# Mutating a minibinder against a DUF4136 domain-containing protein

The target was a DUF4136 domain-containing protein from Pseudomonadota.

Target sequence: MKKLYIITLLGLTACADIGTQFTQMSEPNNGERARMRVTANMLVKGIPDSSCINWSKPGAGTIFGGIVGSSGYRGRSLGMPNPNNIALGRHSGEFYLTANQPFTVVLLNTPDSRQKCQIGLTFTPEPQHDYDLLMQTADKDLTHSICSAIIYDITNNQNIPVKAQKAQKCQ

Starting binder sequence: DELDELVKSTLKKLKDAYKNGGNVAKVMADELRAVEASGDKELLKKFEDFFFGDDRPYAEYTLFFFALYN

A model of the two together, with the target as the first chain:
């Protein structure tokens, strides 16, 4: 009984992580909302209504395309401001968030990259605000890489940094 | 102090890169290489702790998040 229970529990957590690569992250369909743009060249996943990382949470899924199953919000426009002239198109996506609830977003390494960058962030969007998340990578040397993330509040063409926190696994 | 001036200079370069559509990860990579080339290992450690550490204080100058990987 204990051995079967342990194997079953581990299988469920692995399936949830893998499954979110094939499922678009959910958007709110009612209530107060904010908007967000993500620009990235790697897999980006999100967890609505969470301040921490748990891929089994409702609505967790792909924001910005993995290899198979879901492209997330790639190429979608909601007409959001672009005060910093970030290059948009198929390398960005715009979507809705539930306002006044924490949101968690994770940049993940690509499957075939020798670079294994990973960043998780959490913040709480304000109603009717627009947010711009830029996630990027670069090599430092032959054996080290750097990845970066930054969130700005771009509501009404302003450009104010958001005080986000690194996201931890849920306990 | 020397770390404070370095951090302010680096944050300005990061903000300029973001506003001009540049690659902020590349800016950080360049800054890290420059600090390494100085040979000041104590300054390098403090610089790394500030930008890559898990227990960073909240400040308007720490709104960029970085991770360094092999």
């Amino acid at each position: 009984m204990k051995k079967l229970y342990i194997i079953t529990l581990l299988g469920l957590t692995a399936c949830a992580d893998i499954g979110t690569q094939f499922t678009q992250m959910s958007e709110p369909n009612n209530g107060e909302r904010a908007r967000m743009r993500v620009t990235a060249n790697m897999l980006v996943k999100g967890i609505p209504d969470s301040s921490c990382i748990n891929w089994s949470k409702p609505g967790a899924g792909t924001i910005f395309g993995g290899i198979v199953g879901s492209s997330g919000y790639r190429g979608r426009s909601l007409g959001m401001p672009n005060p910093n002239n970030i290059a948009l198109g198929r390398h960005s996506g715009e979507f809705y968030l539930t306002a006044n609830q924490p949101f968690t977003v994770v940049l993940l390494n690509t499957p075939d990259s020798r670079q294994k960058c990973q960043i998780g962030l959490t913040f709480t969007p304000e109603p009717q605000h627009d947010y711009d998340l830029l996630m990027q990578t670069a090599d430092k040397d032959l054996t080290h890489s750097i990845c970066s993330a930054i969130i700005y509040d771009i509501t009404n063409n302003q450009n104010i940094p958001v005080k986000a926190q690194k996201a931890q696994k849920c306990q | 102090d020397e770390l404070d001036e370095l951090v302010k200079s680096t944050l300005k370069k990061l903000k300029d890169a973001y506003k001009n559509g540049g690659n902020v990860a590349k800016v950080m990579a360049d800054e890290l290489r420059a600090v390494e080339a100085s040979g000041d290992k104590e300054l390098l450690k403090k610089f790394e702790d500030f930008f890559f550490g898990d227990d960073r204080p909240y400040a308007e100058y720490t709104l960029f998040f970085f991770a360094l990987y092999n």

All structures and outcomes described here were predicted by computation, and none was measured in an experiment.

## Round 1: Leu63Gly

Binder Leu63, in the loop just before the binder's strand, rested against target Pro161 and Lys163. Replacing it with glycine was expected to enhance affinity, and the mutant became the parent, the design on which further mutations were made.

Gly63 gave up those contacts and formed a backbone hydrogen bond with target Ile151. Binder Thr62 and Tyr18 gained hydrogen bonds to target Tyr152 and Asn84, respectively. Glycine's flexibility probably let the backbone pairing between the proteins extend further.

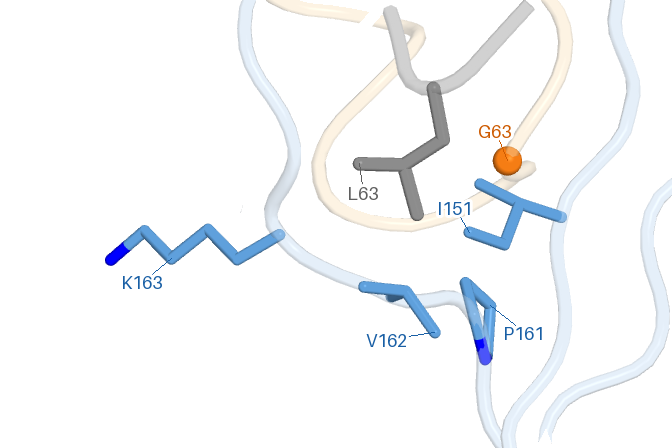
Leu63Gly near target Ile151, Pro161 and Lys163, with the old side chain in gray, the new residue in orange and target residues in blue. The close-ups each come from a single predicted structure, whose polar contacts are dashed; the text goes by what most predictions agree on, which may be fewer bonds.

## Round 2: Arg56Lys

Arg56, in a binder loop, touched target Lys166, bringing like charges close together. Lysine was expected to leave affinity about the same, so the parent was kept. Lys56 still touched Lys166 and was still positive, which may explain why little changed.

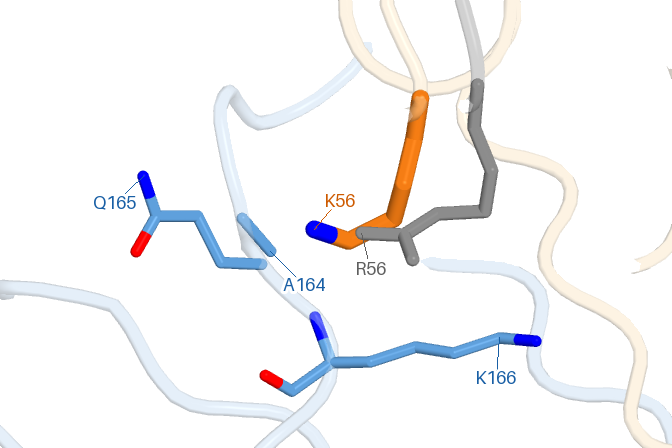
Arg56Lys beside target Ala164, Gln165 and Lys166.

## Round 3: Arg56Asp + Phe65Ile + Ala67Tyr

Binder Arg56 lay against target Lys166. On the binder's strand, Phe65 contacted target Leu121 and Ala164, and Ala67 contacted target Ile119. Together, the mutations were expected to reduce affinity greatly, and they were discarded.

Locally, the contacts looked attractive: Asp56 formed a salt bridge with Lys166, Ile65 kept the old partners, and Tyr67 hydrogen-bonded to the backbone of target Gly120. Elsewhere, however, binder Tyr18 lost its packing against target Asn84, Ile86 and Leu134. Local gains may have come at the cost of overall fit, though no single mutation could be blamed.

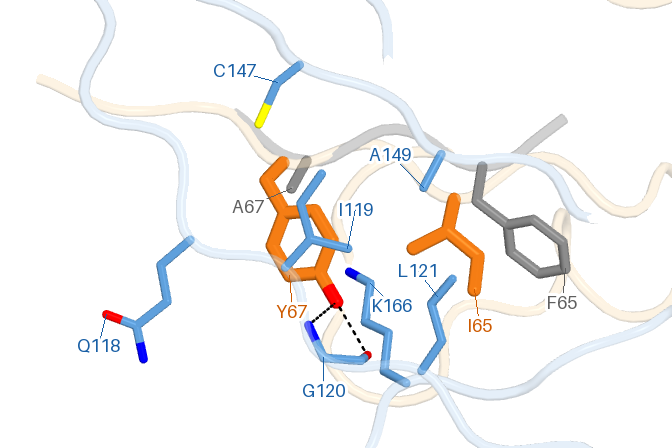
Phe65Ile and Ala67Tyr with target Ile119, Gly120, Leu121 and Lys166.

## Round 4: Ala67Val

Besides touching target Ile119, binder Ala67 paired its backbone with target Cys147. No appreciable change in affinity was expected from valine, and the parent stayed.

Val67, a branched residue well suited to strands, kept both interactions and also reached target Lys166. Binder Ala25 lost its backbone hydrogen bond to target Ser148, perhaps offsetting the added contact.

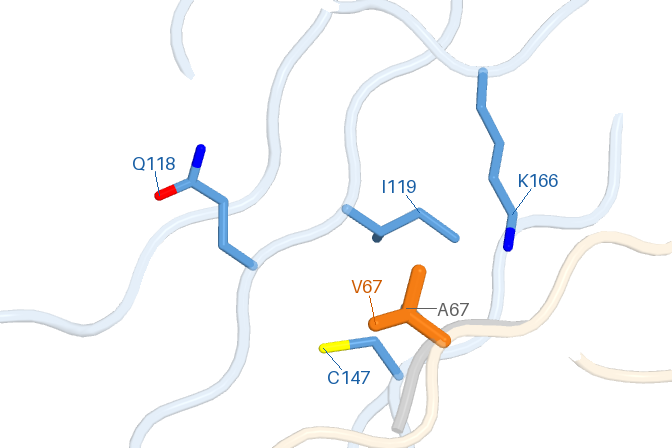
Ala67Val among target Ile119, Cys147 and Lys166.

## Round 5: Ala67Leu

The same binder alanine, facing target Ile119, was next changed to leucine. Expected affinity remained similar, and the mutation was not kept. Leu67 retained the backbone pairing with target Cys147 but lost the Ile119 contact, suggesting that this side-chain contact was dispensable.

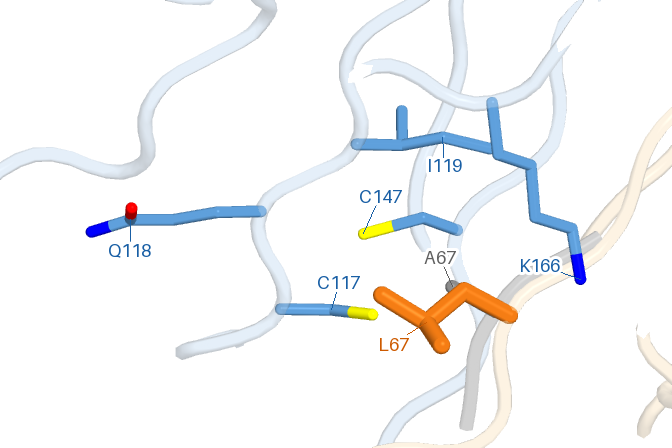
Ala67Leu near target Gln118, Ile119 and Cys147.

## Round 6: Glu36Leu + Phe52Ile + Asn70Tyr

Glu36, in the binder's second helix, formed a salt bridge with target Lys140. Phe52, in its third helix, touched target Ile146, and its terminal Asn70 touched target His144. A large reduction in affinity was expected from this set, which was dropped.

Neither Leu36 nor Ile52 held a stable target contact, while Tyr70 stayed against His144. Binder Arg33 also stopped packing against Lys140. Losing both a charge pair and a hydrophobic contact was a plausible cause, but their shares could not be separated.

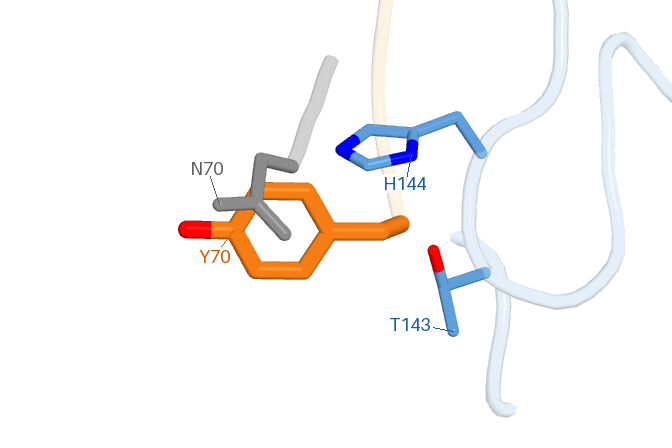
Asn70Tyr beside target Thr143 and His144.

## Round 7: Ala25Phe

Ala25, in the binder's second helix, nestled against target Gln136, Thr137 and Ile146, with its backbone hydrogen-bonded to target Ser148. Phenylalanine was expected to reduce affinity sharply and was rejected.

The mutant could not be placed reliably on the target, so its contacts were unknown. Most likely, the helix sat too close to the target to accommodate an aromatic ring.

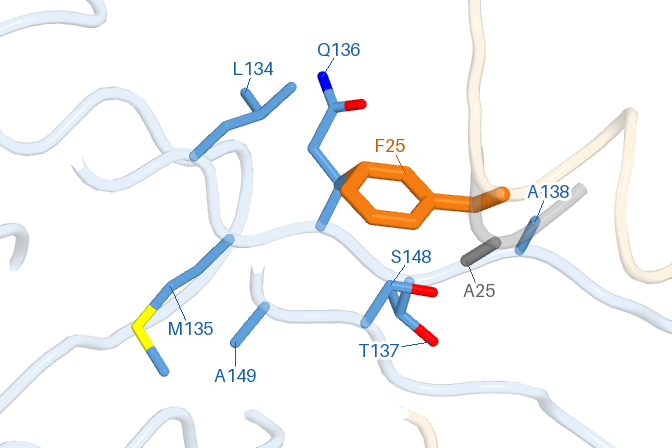
Ala25Phe with target Gln136, Thr137 and Ser148.

## Round 8: Lys19Leu + Leu32Tyr + Thr62Gly

Lys19, in the binder's first helix, only grazed target Asn84. Leu32, in the second helix, contacted target Lys140, and the backbone of binder loop residue Thr62 bonded to target Tyr152. The combination was expected to have little effect on affinity and was not carried forward.

Leu19 remained peripheral, Tyr32 added contact with target Ile146, and Gly62 lost the Tyr152 bond. Binder Asp54 gained a salt bridge with target Lys166. Gains and losses may have balanced.

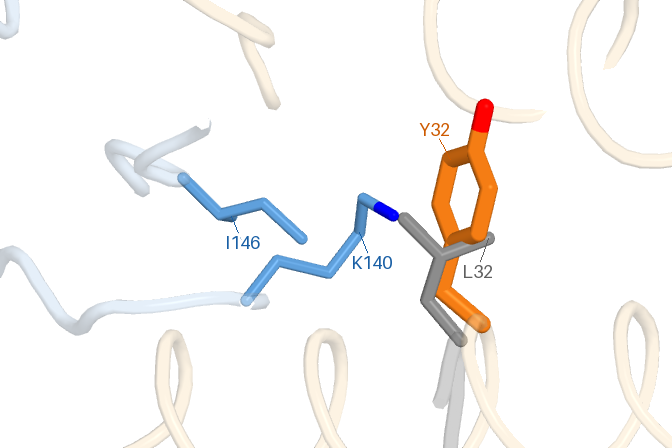
Leu32Tyr near target Lys140 and Ile146.

## Round 9: Phe64Trp

Phe64, on the binder's strand, lay against target Ile150. With tryptophan, affinity was expected to hold steady, so the parent was retained.

Trp64 kept that contact and added a hydrogen bond to target Tyr152. However, binder Thr62 lost its own bond to Tyr152, and binder Ala25 lost its bond to target Ser148. The new bond thus appeared to be an exchange with no net benefit.

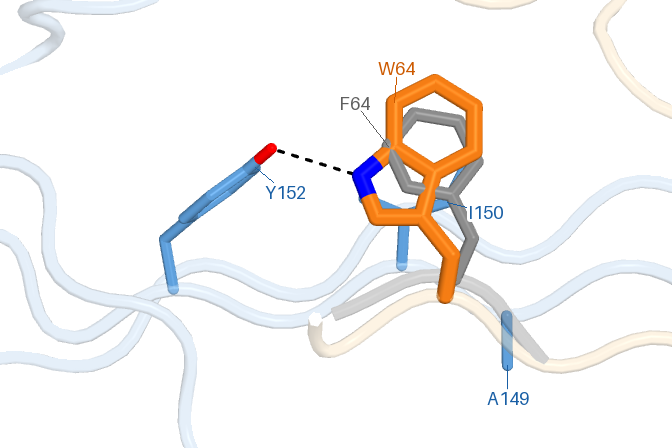
Phe64Trp beside target Ile150 and Tyr152.

## Round 10: Phe66Asp

Binder strand residue Phe66 covered target Ser148 and made a backbone hydrogen bond to target Lys166. Aspartate was expected to reduce affinity severely, and it was not adopted.

Asp66 had no lasting target contact, the binder shifted, and the bonds from binder Thr62 and Gly63 to target Tyr152 and Ile151 disappeared. The ring probably helped seat the strand, a role poorly suited to a charged residue that is costly to bury and rarely favors strands.

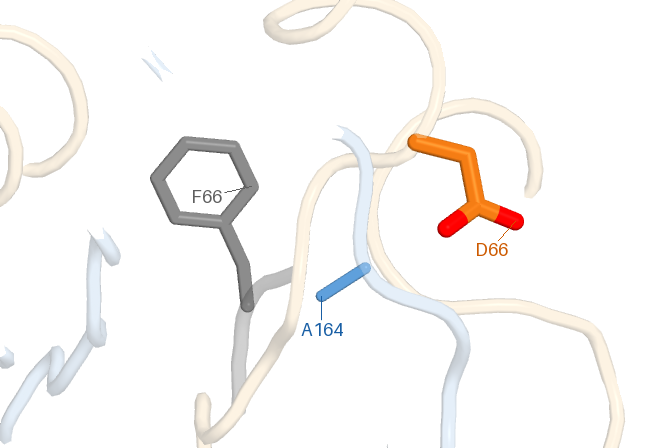
Phe66Asp near target Ala164, with the parent binder superimposed on the new pose.

## Round 11: Phe65Tyr

Binder Phe65 contacted target Leu121 and Ala164 while pairing its backbone with target Ala149. Adding a hydroxyl to the ring was expected to enhance affinity, and this design became the parent.

Tyr65 preserved those interactions, reached target Ile151 and hydrogen-bonded to the backbone of target Val162 and Ala164. Tyrosine seemed to suit a hydrophobic site edged by available backbone groups, even though binder Phe66 lost its bond to target Lys166.

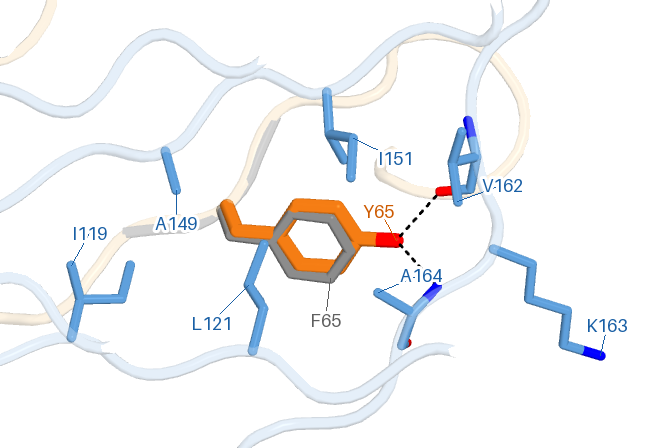
Phe65Tyr among target Leu121, Ile151, Val162 and Ala164.

## Round 12: Leu3Phe

Leu3, in the binder's first helix, had no persistent contact with the target. Phenylalanine was expected neither to enhance nor to reduce affinity, and the parent stood. Phe3 made no stable contact either, presumably being too far from the interface.

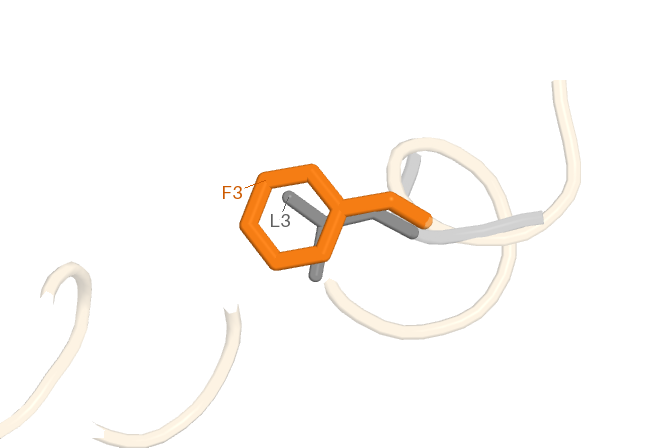
Leu3Phe, with no target residue close enough to be drawn.

## Round 13: Ala17Ser

Binder Ala17, in the same helix, also lacked a regular target partner. Serine left expected affinity essentially unchanged and was not retained. Its hydroxyl found no lasting partner on the target, although neighboring binder Tyr18 was part of the interface. Adjacent helix residues point in different directions, which probably accounted for this.

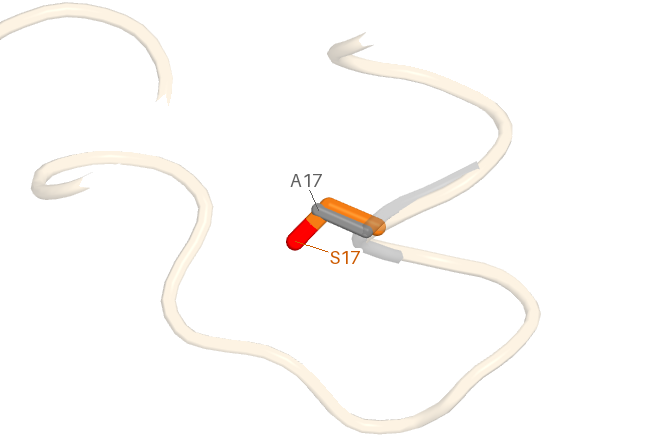
Ala17Ser, with no target residue within drawing range.

## Round 14: Tyr65Thr + Tyr69Asp + Asn70Thr

Binder Tyr65 touched target Leu121, Ile151 and Ala164 and bonded to the nearby backbone. Further along the binder, Tyr69 contacted target Lys116 and Cys117, and Asn70 hydrogen-bonded to target His144. The triple mutant was expected to match the parent's affinity roughly and did not replace it.

Thr65 lost the tyrosine's side-chain hydrogen bonds but touched target Ile119, Leu121 and Lys166. Asp69 kept its partners and added His144, while Thr70 disengaged. The strand pairing survived, and new bonds from the backbone of binder Phe52, Asp55 and Arg56 to target Lys166 or Lys163 may have compensated for the losses.

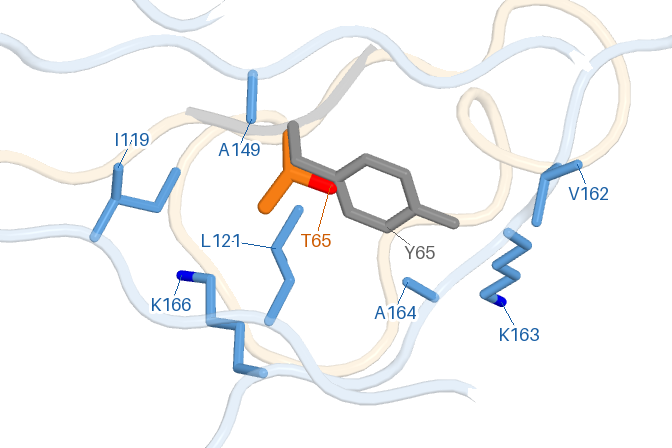
Tyr65Thr with target Ile119, Leu121, Ala149 and Lys166.

## Round 15: Phe52Tyr + Arg56Pro + Ala67Val

In the parent, binder Phe52 contacted target Ile146, binder Arg56 just brushed target Lys166, and binder Ala67 met target Ile119. Changing all three was expected to enhance affinity, making this the new parent.

Tyr52 stayed against Ile146, and its backbone and that of binder Gly53 bonded to Lys166. Pro56 made no stable target contact, while Val67 touched target Ile119, Cys147 and Lys166. Proline may have stiffened the loop in a useful shape. Because Ala67Val alone had been neutral in an earlier parent and the others were never tried singly, the credit belonged to the set.

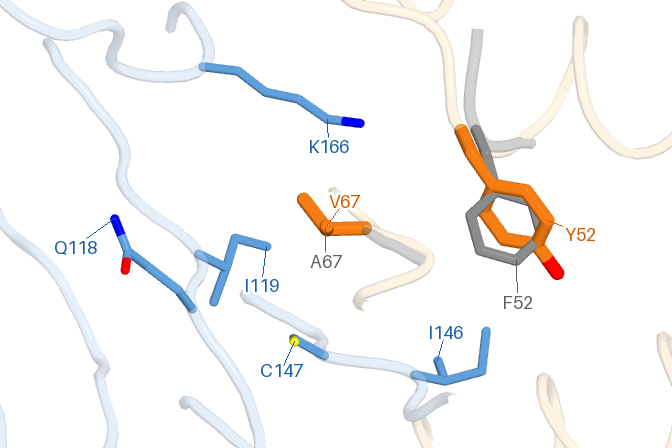
Ala67Val and Phe52Tyr with target Ile119, Ile146, Cys147 and Lys166.

## Round 16: Tyr65Ile

Binder Tyr65 still lay against target Leu121, Ile151 and Ala164, bonding to the backbone of target Val162 and Ala164. Isoleucine was expected to reduce affinity, so tyrosine stayed.

Ile65 kept the strand pairing and reached target Lys166, but lost Ile151 and the hydroxyl's hydrogen bonds. Those losses probably explained the decline. Threonine had suffered them too in round 14, but alongside other mutations and new bonds elsewhere that were absent here.

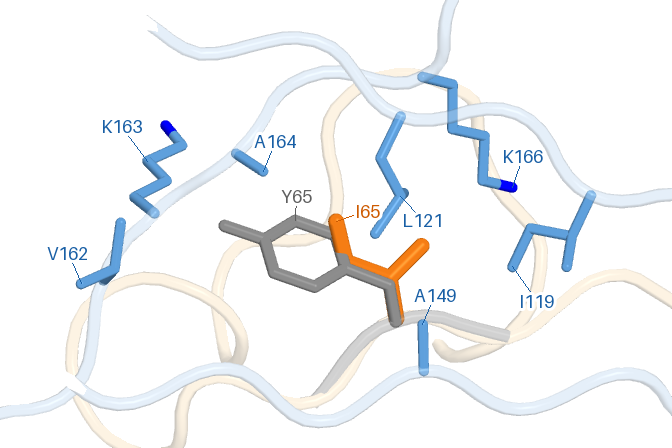
Tyr65Ile near target Leu121, Val162, Ala164 and Lys166.

## Round 17: Val67Ile

Binder Val67 contacted target Ile119, Cys147 and Lys166. Lengthening it to isoleucine was expected to make little difference to affinity, and the parent was kept. Ile67 retained Ile119, Lys166 and the backbone pairing with Cys147, so the extra carbon apparently added nothing useful.

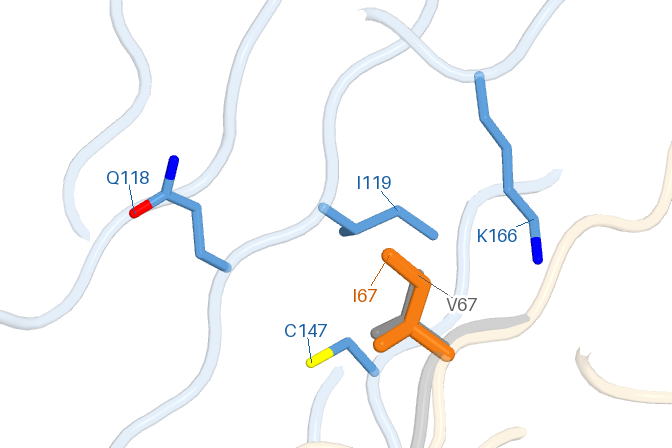
Val67Ile among target Ile119, Cys147 and Lys166.

## The resulting design

The best design came from round 15 and carried Phe52Tyr + Arg56Pro + Leu63Gly + Phe65Tyr + Ala67Val. These mutations were expected to enhance affinity greatly over the start, and the interface was predicted with confidence.

Final binder sequence: DELDELVKSTLKKLKDAYKNGGNVAKVMADELRAVEASGDKELLKKFEDFFYGDDPPYAEYTGFYFVLYN

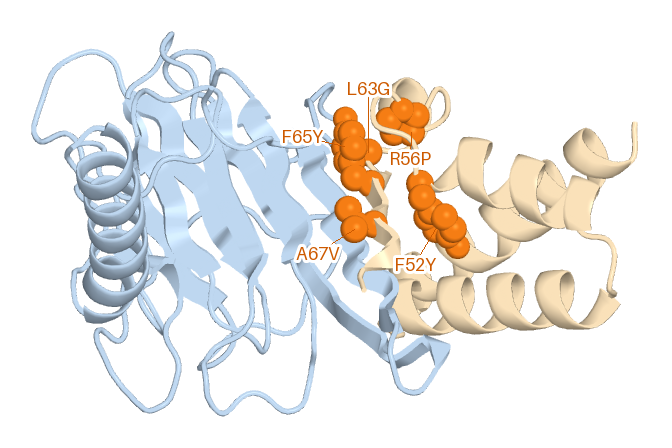
The whole final complex, with the target in pale blue, the binder in pale orange and side chains that differ from the start as orange spheres.

## What the target wanted from a binder

The predictions favored backbone pairing with a target strand, joining binder positions 63, 65, 67 and 69 to target Ile151, Ala149, Cys147 and Ser145. Glycine at 63 appeared to extend that pairing. Tyrosine was preferred at 65, where it combined hydrophobic contact with hydrogen bonds to the target's backbone. Position 67 accepted alanine, valine, leucine or isoleucine, position 64 accepted phenylalanine or tryptophan, and position 66 favored phenylalanine over aspartate.

Around the strand, the favored binders kept Tyr18 against target Ile86, Leu134 and Ile150, a small residue at 25, an acidic Glu36 opposite target Lys140, and an aromatic residue at 52 against target Ile146. Tyr18 was never mutated, and positions 36 and 52 changed only in combinations, so those preferences were less certain. Binder Tyr52, Pro56 and Val67 were favored as a group.

The predictions argued against bulk at binder position 25, aspartate at 66 and isoleucine in place of Tyr65. They also disfavored the combinations that loosened binder Tyr18 or removed the contacts of positions 36 and 52. Mutations away from the interface offered no predicted benefit, and added contacts often brought none when others were lost.